Substitutions in an antibody Fv against a Deinococcus HRDC domain-containing protein

The target was an HRDC domain-containing protein from Deinococcus: MPPPPSRARAKNTAILDRLRGSPLAASPLLAAEAGPPPNPDAAPQVAEALRELRRELSRESGHSAYVVYPNSALEALAQAQPRTLGALRGVPGLGEKRIAAYGERIVNAVNTALGD

The starting Fv, with each chain numbered sequentially: VH: EVQLVESGGGLVQPGGSLRLSCAASGFTISLYPIHWVRQAPGKGLEWVARIVVSLNKIRYADSVKGRFTISADTSKNTAYLQMNSLRAEDTAVYYCAKNGPGSYTRELGVWGQGTLVTVSS VL: DIQMTQSPSSLSASVGDRVTITCRASQDLYKYSQNQLAWYQQKPGKAPKLLIYWATTLQSGVPSRFSGSGSGTDFTLTISSLQPEDFATYYCQQDRSSPYTFGQGTKVEIK

The predicted pose of the binder on its target:
């Protein structure tokens, strides 16, 4: 958990009043920065986008589909639906080498598939 | 291989309605965003609407919101633009377009030929 | 909404000239690790044709005399040596966020 948000707010009387009556575990400030939670209904669409991307990356790099990213990482990506490069670090099967090589393309494809 | 073909344009009076079709081939429309873009005679391009069929995520330009409805029939691999309460300023060639051609990139890489809608008394 | 302003609105040039068209966005177009800016060519009576996406990436099949540059809010399309088939209208478009707005267009005419 990062330190408390530093805004015109910690500073903000309205936020303090609401915190007394609301669970802080799902803080709106943290949720807004992390983006929308994964939508399980969208996982098949994201998975298809990642299969298409993997084909393209395999062709461009000359690496096999498995070397680009295996099906287990693809499935983890479809479930996690990472919206940022930073969110890729939490995805099983995506180490720093794959993130450096393909991460920007993955983030763009996920967000586009999600209609954003 | 990937193609979009618009149809359904024609002459209509102000206040009237018209439905445009965008028939897709070479890909499955439920898996990709489909856009409508229009161009008034002698004018520039104006984005109108987009649908992500499988997620039923829809966006409209403010100029058409409430009057136009984008939809799709996956069994026919066809998107539609239902245009109601038409005005003279809706006169344009209407294009449908697909995102890509890269893997889920956002640019409009595939366009139909367009269909002309004329709204005139 | 993100406004897109192209400059110039029109230009006259000769075959072989270097042509530069600019596009300015009212907001930063960087999103999802890319500059979300595309360039299109349109000839009379035809649908637009994609030239460049992500500001600098040339679409397959587009001649290498076309190039894109810029980032953030300021972008440029360059035709290094204008050919007879390049007389057309050129549009930029942001695809960062809805509504996915186009510039007003730049008409390139033969001198």
């Amino acid at each position: 958990m990062p330190p408390p948000p530093s805004r015109a707010r910690a500073k903000n009387t309205a936020i303090l009043d609401r915190l007394r009556g609301s669970p802080l575990a799902a803080s709106p400030l943290l949720a807004a920065e992390a983006g929308p939670p994964p939508n399980p209904d969208a996982a098949p669409q994201v998975a298809e986008a990642l299969r298409e991307l993997r084909r393209e990356l395999s062709r461009e790099s000359g690496h096999s589909a498995y070397v680009v990213y295996p099906n287990s990482a693809l499935e983890a990506l479809a479930q996690a639906q990472p919206r940022t490069l930073g969110a890729l670090r939490g995805v099983p099967g995506l180490g720093e080498k794959r993130i450096a090589a393909y991460g920007e393309r993955i983030v763009n494809a996920v967000n586009t598939a999600l209609g954003d | 291989e990937v193609q979009l073909v618009e149809s359904g344009g024609g002459l209509v009076q102000p206040g009237g309605s018209l439905r445009l079709s965008c028939a897709a081939s070479g890909f499955t429309i439920s898996l990709y965003p489909i856009h409508w873009v229009r161009q008034a005679p002698g004018k520039g391009l104006e984005w109108v609407a987009r649908i992500v069929v499988s997620l039923n995520k829809i966006r409209y330009a403010d100029s058409v919101k409430g009057r136009f409805t984008i939809s799709a029939d996956t069994s026919k691999n066809t998107a539609y633009l239902q245009m109601n309460s038409l005005r003279a300023e809706d006169t344009a060639v209407y294009y449908c377009a697909k995102n890509g051609p890269g893997s889920y990139t956002r640019e409009l890489g595939v366009w139909g030929q367009g269909t002309l809608v004329t709204v005139s008394s | 909404d993100i406004q897109m302003t192209q400059s110039p609105s029109s230009l006259s040039a000769s075959v072989g000239d270097r042509v530069t068209i600019t596009c300015r966005a009212s907001q930063d177009l960087y999103k999802y690790s890319q500059n979300q800016l595309a360039w299109y060519q349109q000839k009379p009576g035809k649908a637009p044709k994609l030239l460049i996406y992500w500001a600098t990436t040339l679409q397959s099949g587009v001649p290498s005399r076309f190039s894109g540059s810029g980032s953030g809010t300021d972008f440029t399309l360059t035709i290094s040596s204008l050919q007879p088939e390049d007389f057309a209208t050129y549009y930029c478009q942001q695809d960062r966020s809805s509504p996915y707005t186009f510039g007003q267009g730049t008409k390139v005419e033969i001198k």

All structures and binding outcomes here were predicted by computer, and none was measured.

The first candidate was VH T28D + VH S54G + VL Q36R, and predicted binding improved. VL R36 kept the glutamine's hydrogen bond to target N108, VH G54 gave up the serine's bond to target Q45, and VH position 28 made no lasting contact either way. Nearby, VH L31 and Y32 gained contacts with target Q45 and E48, respectively, though VH Y104 lost a backbone hydrogen bond to target T112. No substitution clearly explained the gain, but all three entered the working design.

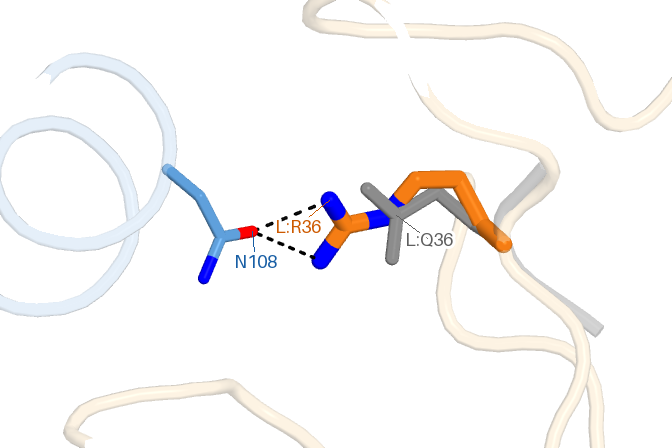
VL Q36R beside target N108, with the old side chain gray, the new one orange and the target blue. Here and below, any dashes link polar atoms that lie close in one sampled model; the text follows the consensus of the predictions, so the two can differ.

Against the working design, VH L31Y + VL S33F was predicted to bind far more tightly. In CDR-L1, the serine had rested against target E104 alone, while phenylalanine also reached L85 and V107, plausibly shielding a hydrophobic patch from water. In CDR-H1, the tyrosine stayed against target P44 and E48, and its backbone hydrogen-bonded to Q45. Both substitutions were kept, although their shares of the gain could not be separated.

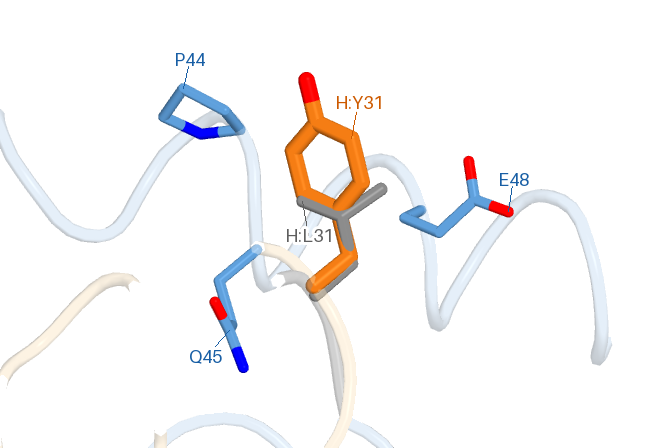
VH L31Y with target P44, Q45 and E48.

There was reason to expect that VH K57Y + VH S103V would make binding much weaker. The CDR-H2 lysine had formed a salt bridge with target D116 and a hydrogen bond to the L114 backbone, whereas tyrosine only grazed N39 and L114. In CDR-H3, valine gained a backbone hydrogen bond to target E52, but VH L55 slipped off target L114. Either substitution could have been responsible, and neither was kept.

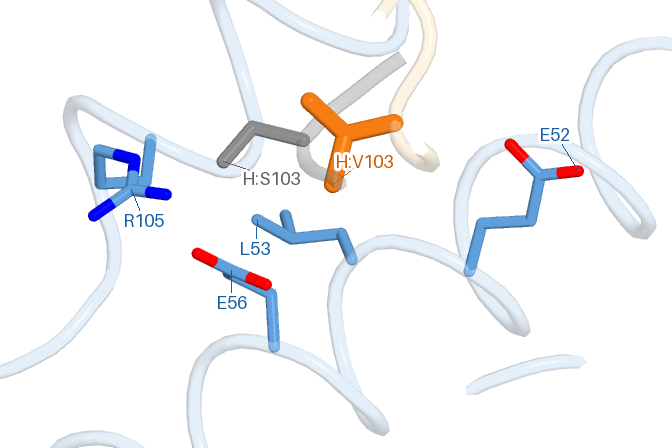
VH S103V with target E52, L53, E56 and R105.

Predicted affinity after VH Y31L + VH P33Q turned out higher. The restored leucine still lay against target P44 and E48, without the backbone bond to Q45. VH Q33 hydrogen-bonded to the backbone of target T112, where proline had made no stable contact. An amide side chain suits such a partner, making this a plausible source of the gain. Both substitutions joined the working design.

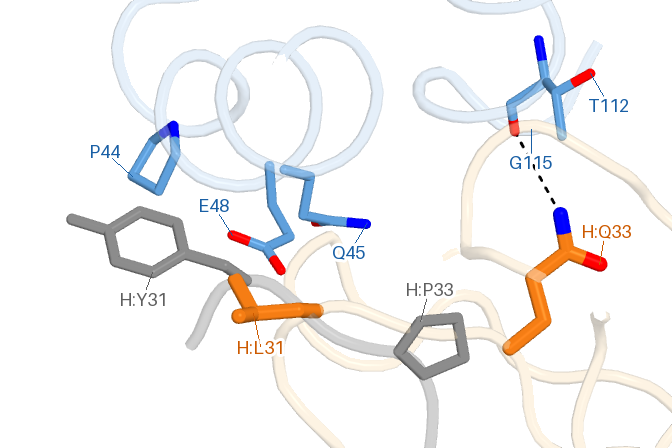
VH Y31L + VH P33Q with target P44, Q45, E48, T112 and G115.

The sequence containing VH L31N + VL R36Y + VL W54N was modelled to bind far more loosely. The polar VH N31 lost the leucine's packing against target P44 and E48, and VL N54 lost the tryptophan's contact with target R105. VL Y36 preserved the hydrogen bond to target N108, but the Fv shifted on the target. Stripping nonpolar surface from both chains probably hurt, and the candidate was dropped.

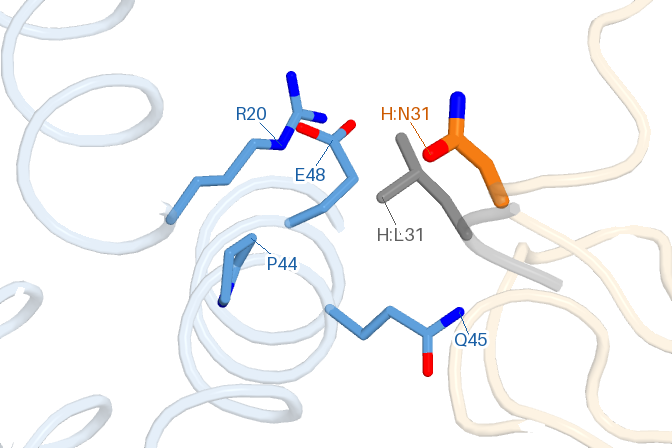
VH L31N with target R20, P44, Q45 and E48.

Next came VL Y30N + VL F33G, whose predicted binding was far weaker than the working design's. VL Y30 had leaned on target P5, and VL F33 had covered target L85, E104 and V107. With both rings gone from CDR-L1, the Fv could not be placed reliably, so its new contacts were unknown. The working design kept both aromatics.

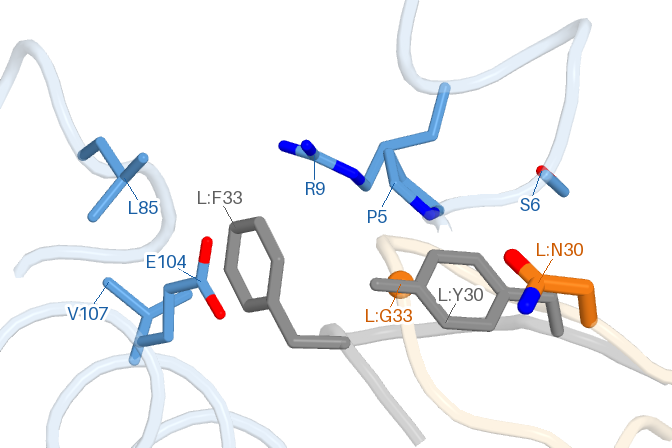
VL F33G + VL Y30N laid onto the working design's pose, near target P5, L85, E104 and V107.

With VH G54S + VL Y30G, computed binding worsened. The serine recovered its hydrogen bond to target Q45, and VL R36 gained one to target T112. However, glycine abandoned the tyrosine's contact with target P5, and VH L55 came away from target Q45. The added hydrogen bonds apparently did not repay the lost packing, and the pair was set aside.

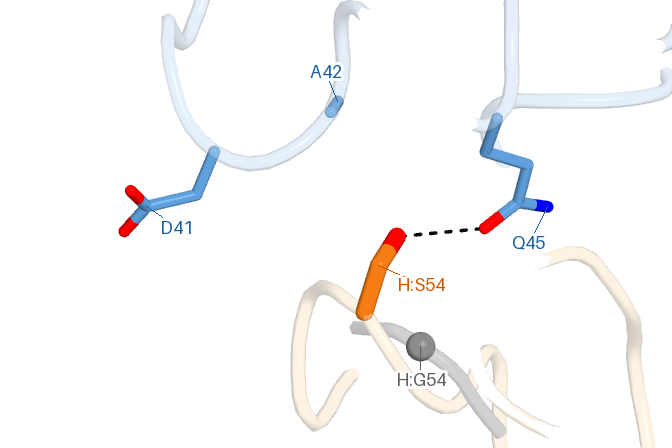
VH G54S with target D41, A42 and Q45.

Compared with the working design, VH K57W + VL Y32N was predicted to bind much more weakly. Tryptophan lay against target L114 but lacked the lysine's hydrogen bond there and its salt bridge to D116. The smaller VL N32 still met target N108 and N111, yet lost the N111 hydrogen bond and the D116 contact. Both substitutions thus withdrew from the target's acidic C-terminal residue, a possible reason for the decline. Neither was retained.

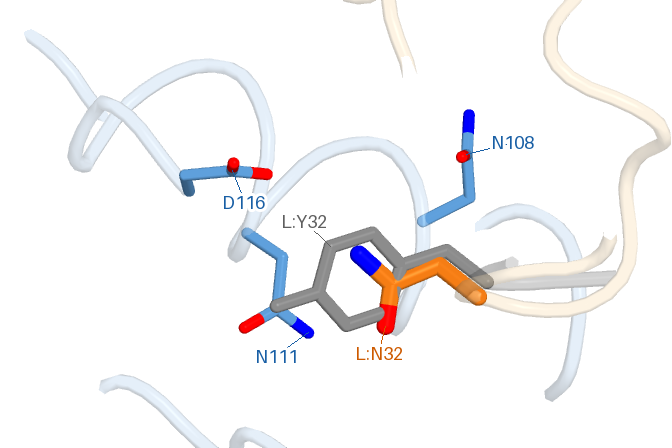
VL Y32N with target N108, N111 and D116.

VL Y30F + VL F33L + VL Q34D was expected to weaken binding greatly. VL F30, lacking only the tyrosine's hydroxyl, no longer held target P5. VL L33 reached the same target residues as phenylalanine, though perhaps less snugly than a flat ring. VL D34 only brushed target N108 and added negative charge to a loop facing target E104. These modest contact changes did not fully explain so large a loss, and the candidate was discarded.

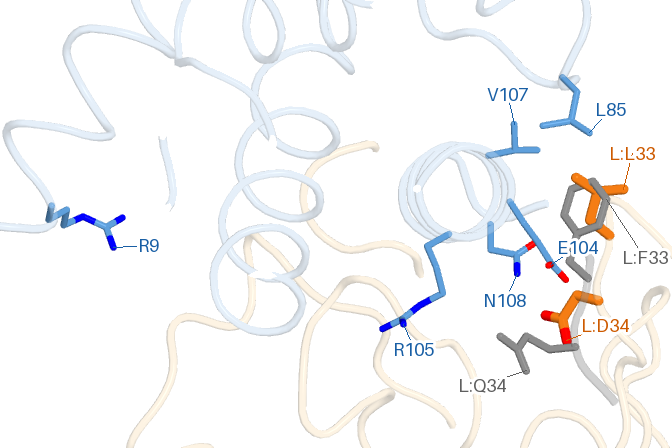
VL F33L + VL Q34D with target L85, E104, R105, V107 and N108.

Computed affinity following VH Y32I + VL R36W came out lower. VH Y32 had both packed against and hydrogen-bonded to target E52, while isoleucine merely skimmed Q45. VL W36 stayed against target N108 without the arginine's hydrogen bond. Both positions faced polar partners, which probably favored a well-placed donor over hydrophobic bulk. The working design stood.

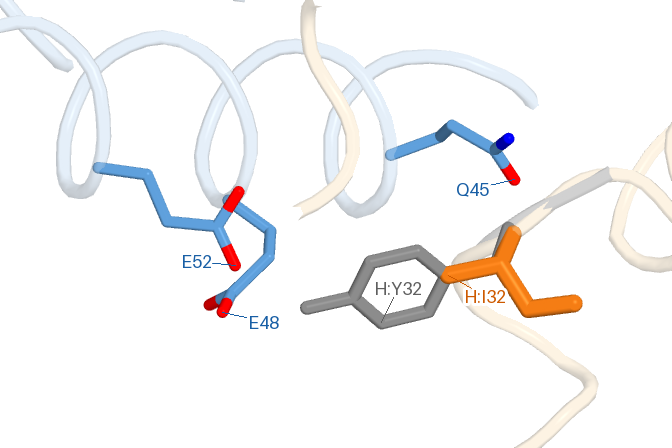
VH Y32I with target Q45, E48 and E52.

The candidate carrying VH S103F + VH R106N bound more loosely in the prediction. Phenylalanine made fuller contact with target E52 than serine had, but the short asparagine lost the arginine's hydrogen bond to the target D116 backbone. VH Q33 also lost its bond to target T112, while VH R50 gained one to target G115. Extra packing in CDR-H3 seemingly could not offset the losses, and neither substitution was adopted.

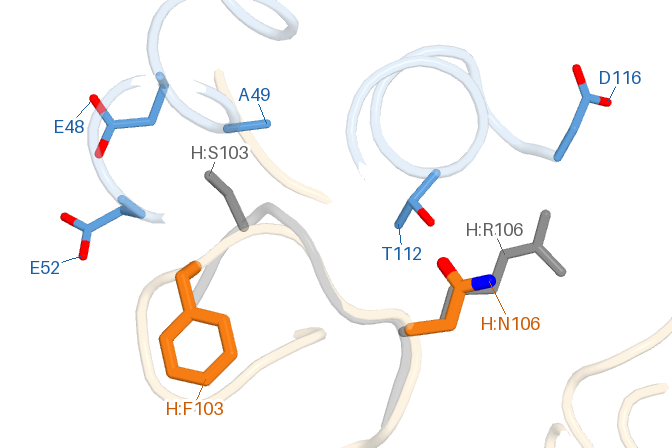
VH S103F + VH R106N with target E48, A49, E52, T112 and D116.

For VH L31Y + VH K57Y, predicted binding was about on par with the working design's. VH Y31 traded packing against target P44 for a backbone hydrogen bond to Q45. VH Y57 lost the salt bridge to target D116, but this time hydrogen-bonded to N39 and settled against L114. The lysine therefore looked replaceable, which cast suspicion on VH S103V in the earlier pairing, although that candidate also lacked VH Q33. The working design was unchanged.

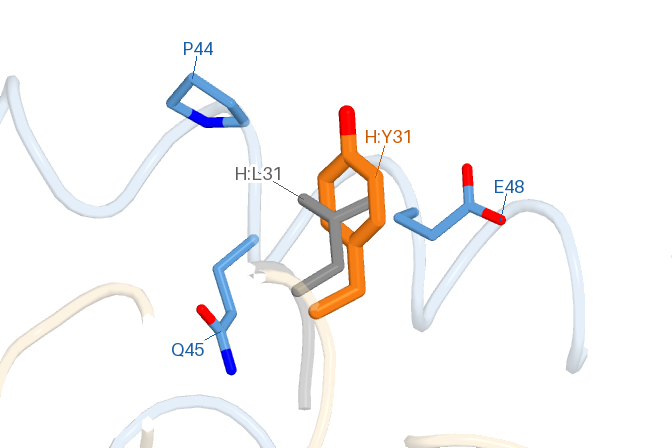
VH L31Y with target P44, Q45 and E48.

The next candidate was VH G102R + VL F33S, and modelled binding worsened sharply. Arginine formed a salt bridge with target E56, and VH Y104 gained a hydrogen bond to the same residue. VL S33, however, touched only target E104, letting go of L85 and V107. VH Q33 and VL W54 also lost their holds on target T112 and R105, respectively. The new charge pair apparently could not compensate, and the candidate was rejected.

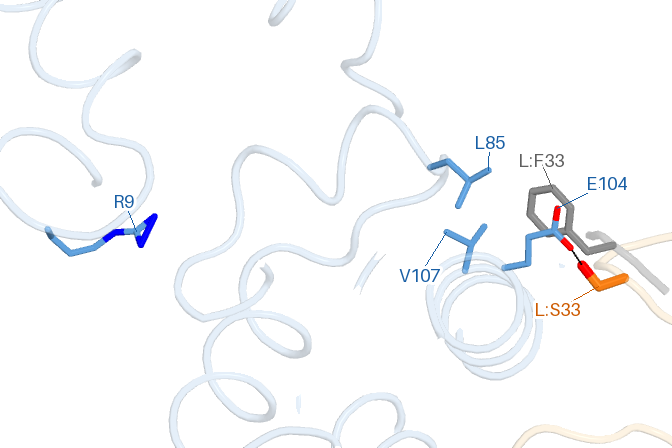
VL F33S with target R9, L85, E104 and V107.

Side by side, VL Y32Q + VL F33Y and the working design were predicted to bind about equally. VL Y33 preserved the ring's packing against target L85, E104 and V107 and added a hydrogen bond to the L85 backbone. VL Q32 kept the bond to target N111 and reached the D116 backbone, neither of which the shorter asparagine had managed. Each replacement seemed to cover its predecessor's job, but with no clear gain, neither was carried forward.

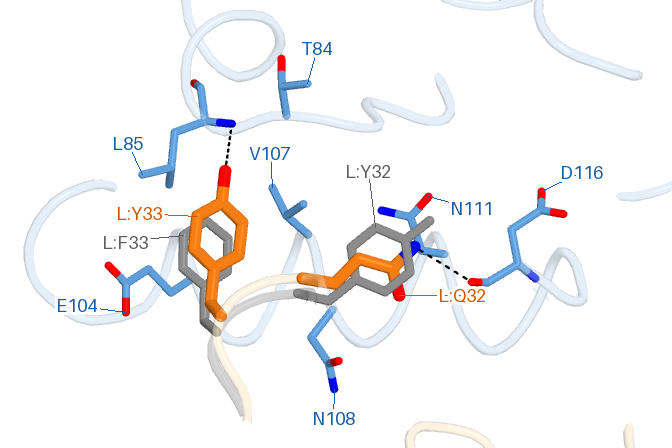
VL Y32Q + VL F33Y with target L85, E104, V107, N111 and D116.

There was reason to expect far weaker binding from VH R106S + VL Y30S + VL F33S. Small serines replaced the side chains that had engaged target D116, P5 and the patch around L85. No dependable arrangement of the complex emerged, so new contacts could not be read. The result echoed the earlier removal of the same CDR-L1 rings, and the working design stayed as it was.

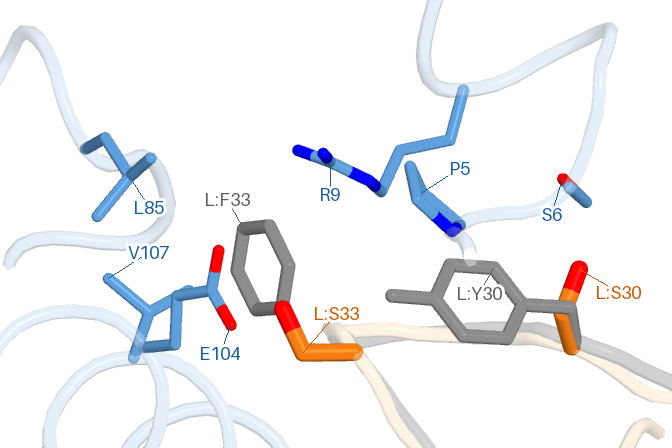
VL F33S + VL Y30S laid onto the working design's pose, near target P5, L85, E104 and V107.

Predicted affinity with VH S30I + VH S103L + VL F33L turned out much lower. VH I30 remained at the fringe of target Q45, VH L103 pressed against target E48, A49 and E52, and VL L33 lost target V107. The Fv shifted, and VH Y32 lost its hydrogen bond to target E52. Added bulk in CDR-H3 may have displaced its neighbors, though the missing VL ring could also have mattered. Nothing was kept.

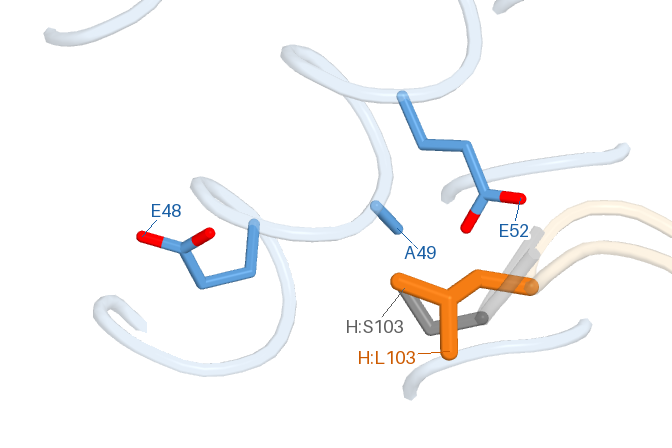
VH S103L with target E48, A49 and E52.

The sequence containing VH S103Y + VL F33E was computed to bind far more loosely. Tyrosine lay against target E48, A49 and E52, and again the Fv moved, parting VH L31 from target P44 and breaking the VH Y32 bond to target E52. VL E33 still met target L85, E104 and V107, but a carboxylate was probably ill suited to hydrophobic side chains and another acid. This candidate was also dropped.

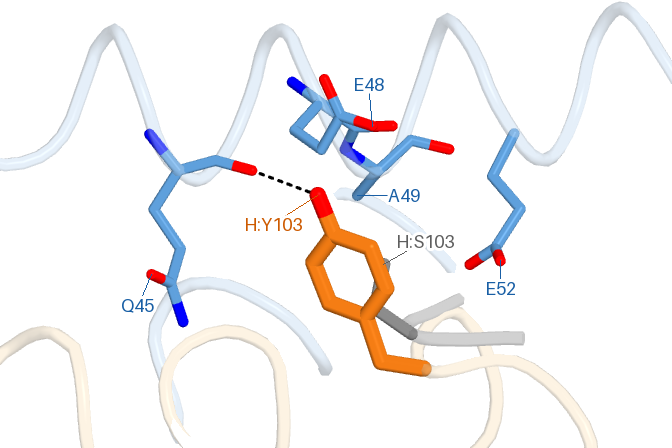
VH S103Y with target Q45, E48, A49 and E52.

The best design overall was the fourth candidate, which differed from the start by VH T28D + VH P33Q + VH S54G + VL S33F + VL Q36R. It had a confidently modelled interface and was predicted to bind far better than the starting Fv.

Its sequence: VH: EVQLVESGGGLVQPGGSLRLSCAASGFDISLYQIHWVRQAPGKGLEWVARIVVGLNKIRYADSVKGRFTISADTSKNTAYLQMNSLRAEDTAVYYCAKNGPGSYTRELGVWGQGTLVTVSS VL: DIQMTQSPSSLSASVGDRVTITCRASQDLYKYFQNRLAWYQQKPGKAPKLLIYWATTLQSGVPSRFSGSGSGTDFTLTISSLQPEDFATYYCQQDRSSPYTFGQGTKVEIK

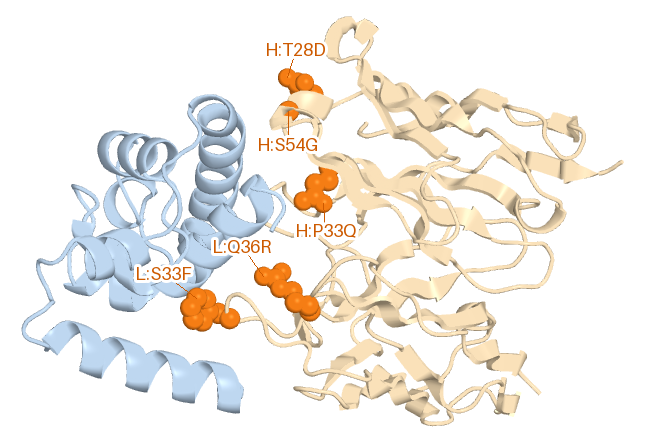
The final complex, with the target pale blue, the binder pale orange and side chains that differ from the start as orange spheres.

Taken together, the predictions favored an aromatic ring, phenylalanine or tyrosine, at VL position 33 over target L85, E104 and V107. Every candidate that put glycine, serine, leucine or glutamate there fared far worse, although substitutions always came in groups, so each preference remains an inference. Around that ring, they favored VL Y30 against target P5, tyrosine or glutamine at VL position 32 bonding to target N111, VL R36 at target N108 and VL W54 against target R105.

In VH, they favored leucine or tyrosine at position 31 against target E48, and hydrogen-bonding side chains at VH Y32, Q33 and R106 for target E52, T112 and D116, respectively. VH position 57 suited lysine, with tyrosine tolerated in one setting. The predictions argued against enlarging VH S103, removing the rings at VL positions 30 and 33, or giving up established packing for an extra hydrogen bond or salt bridge.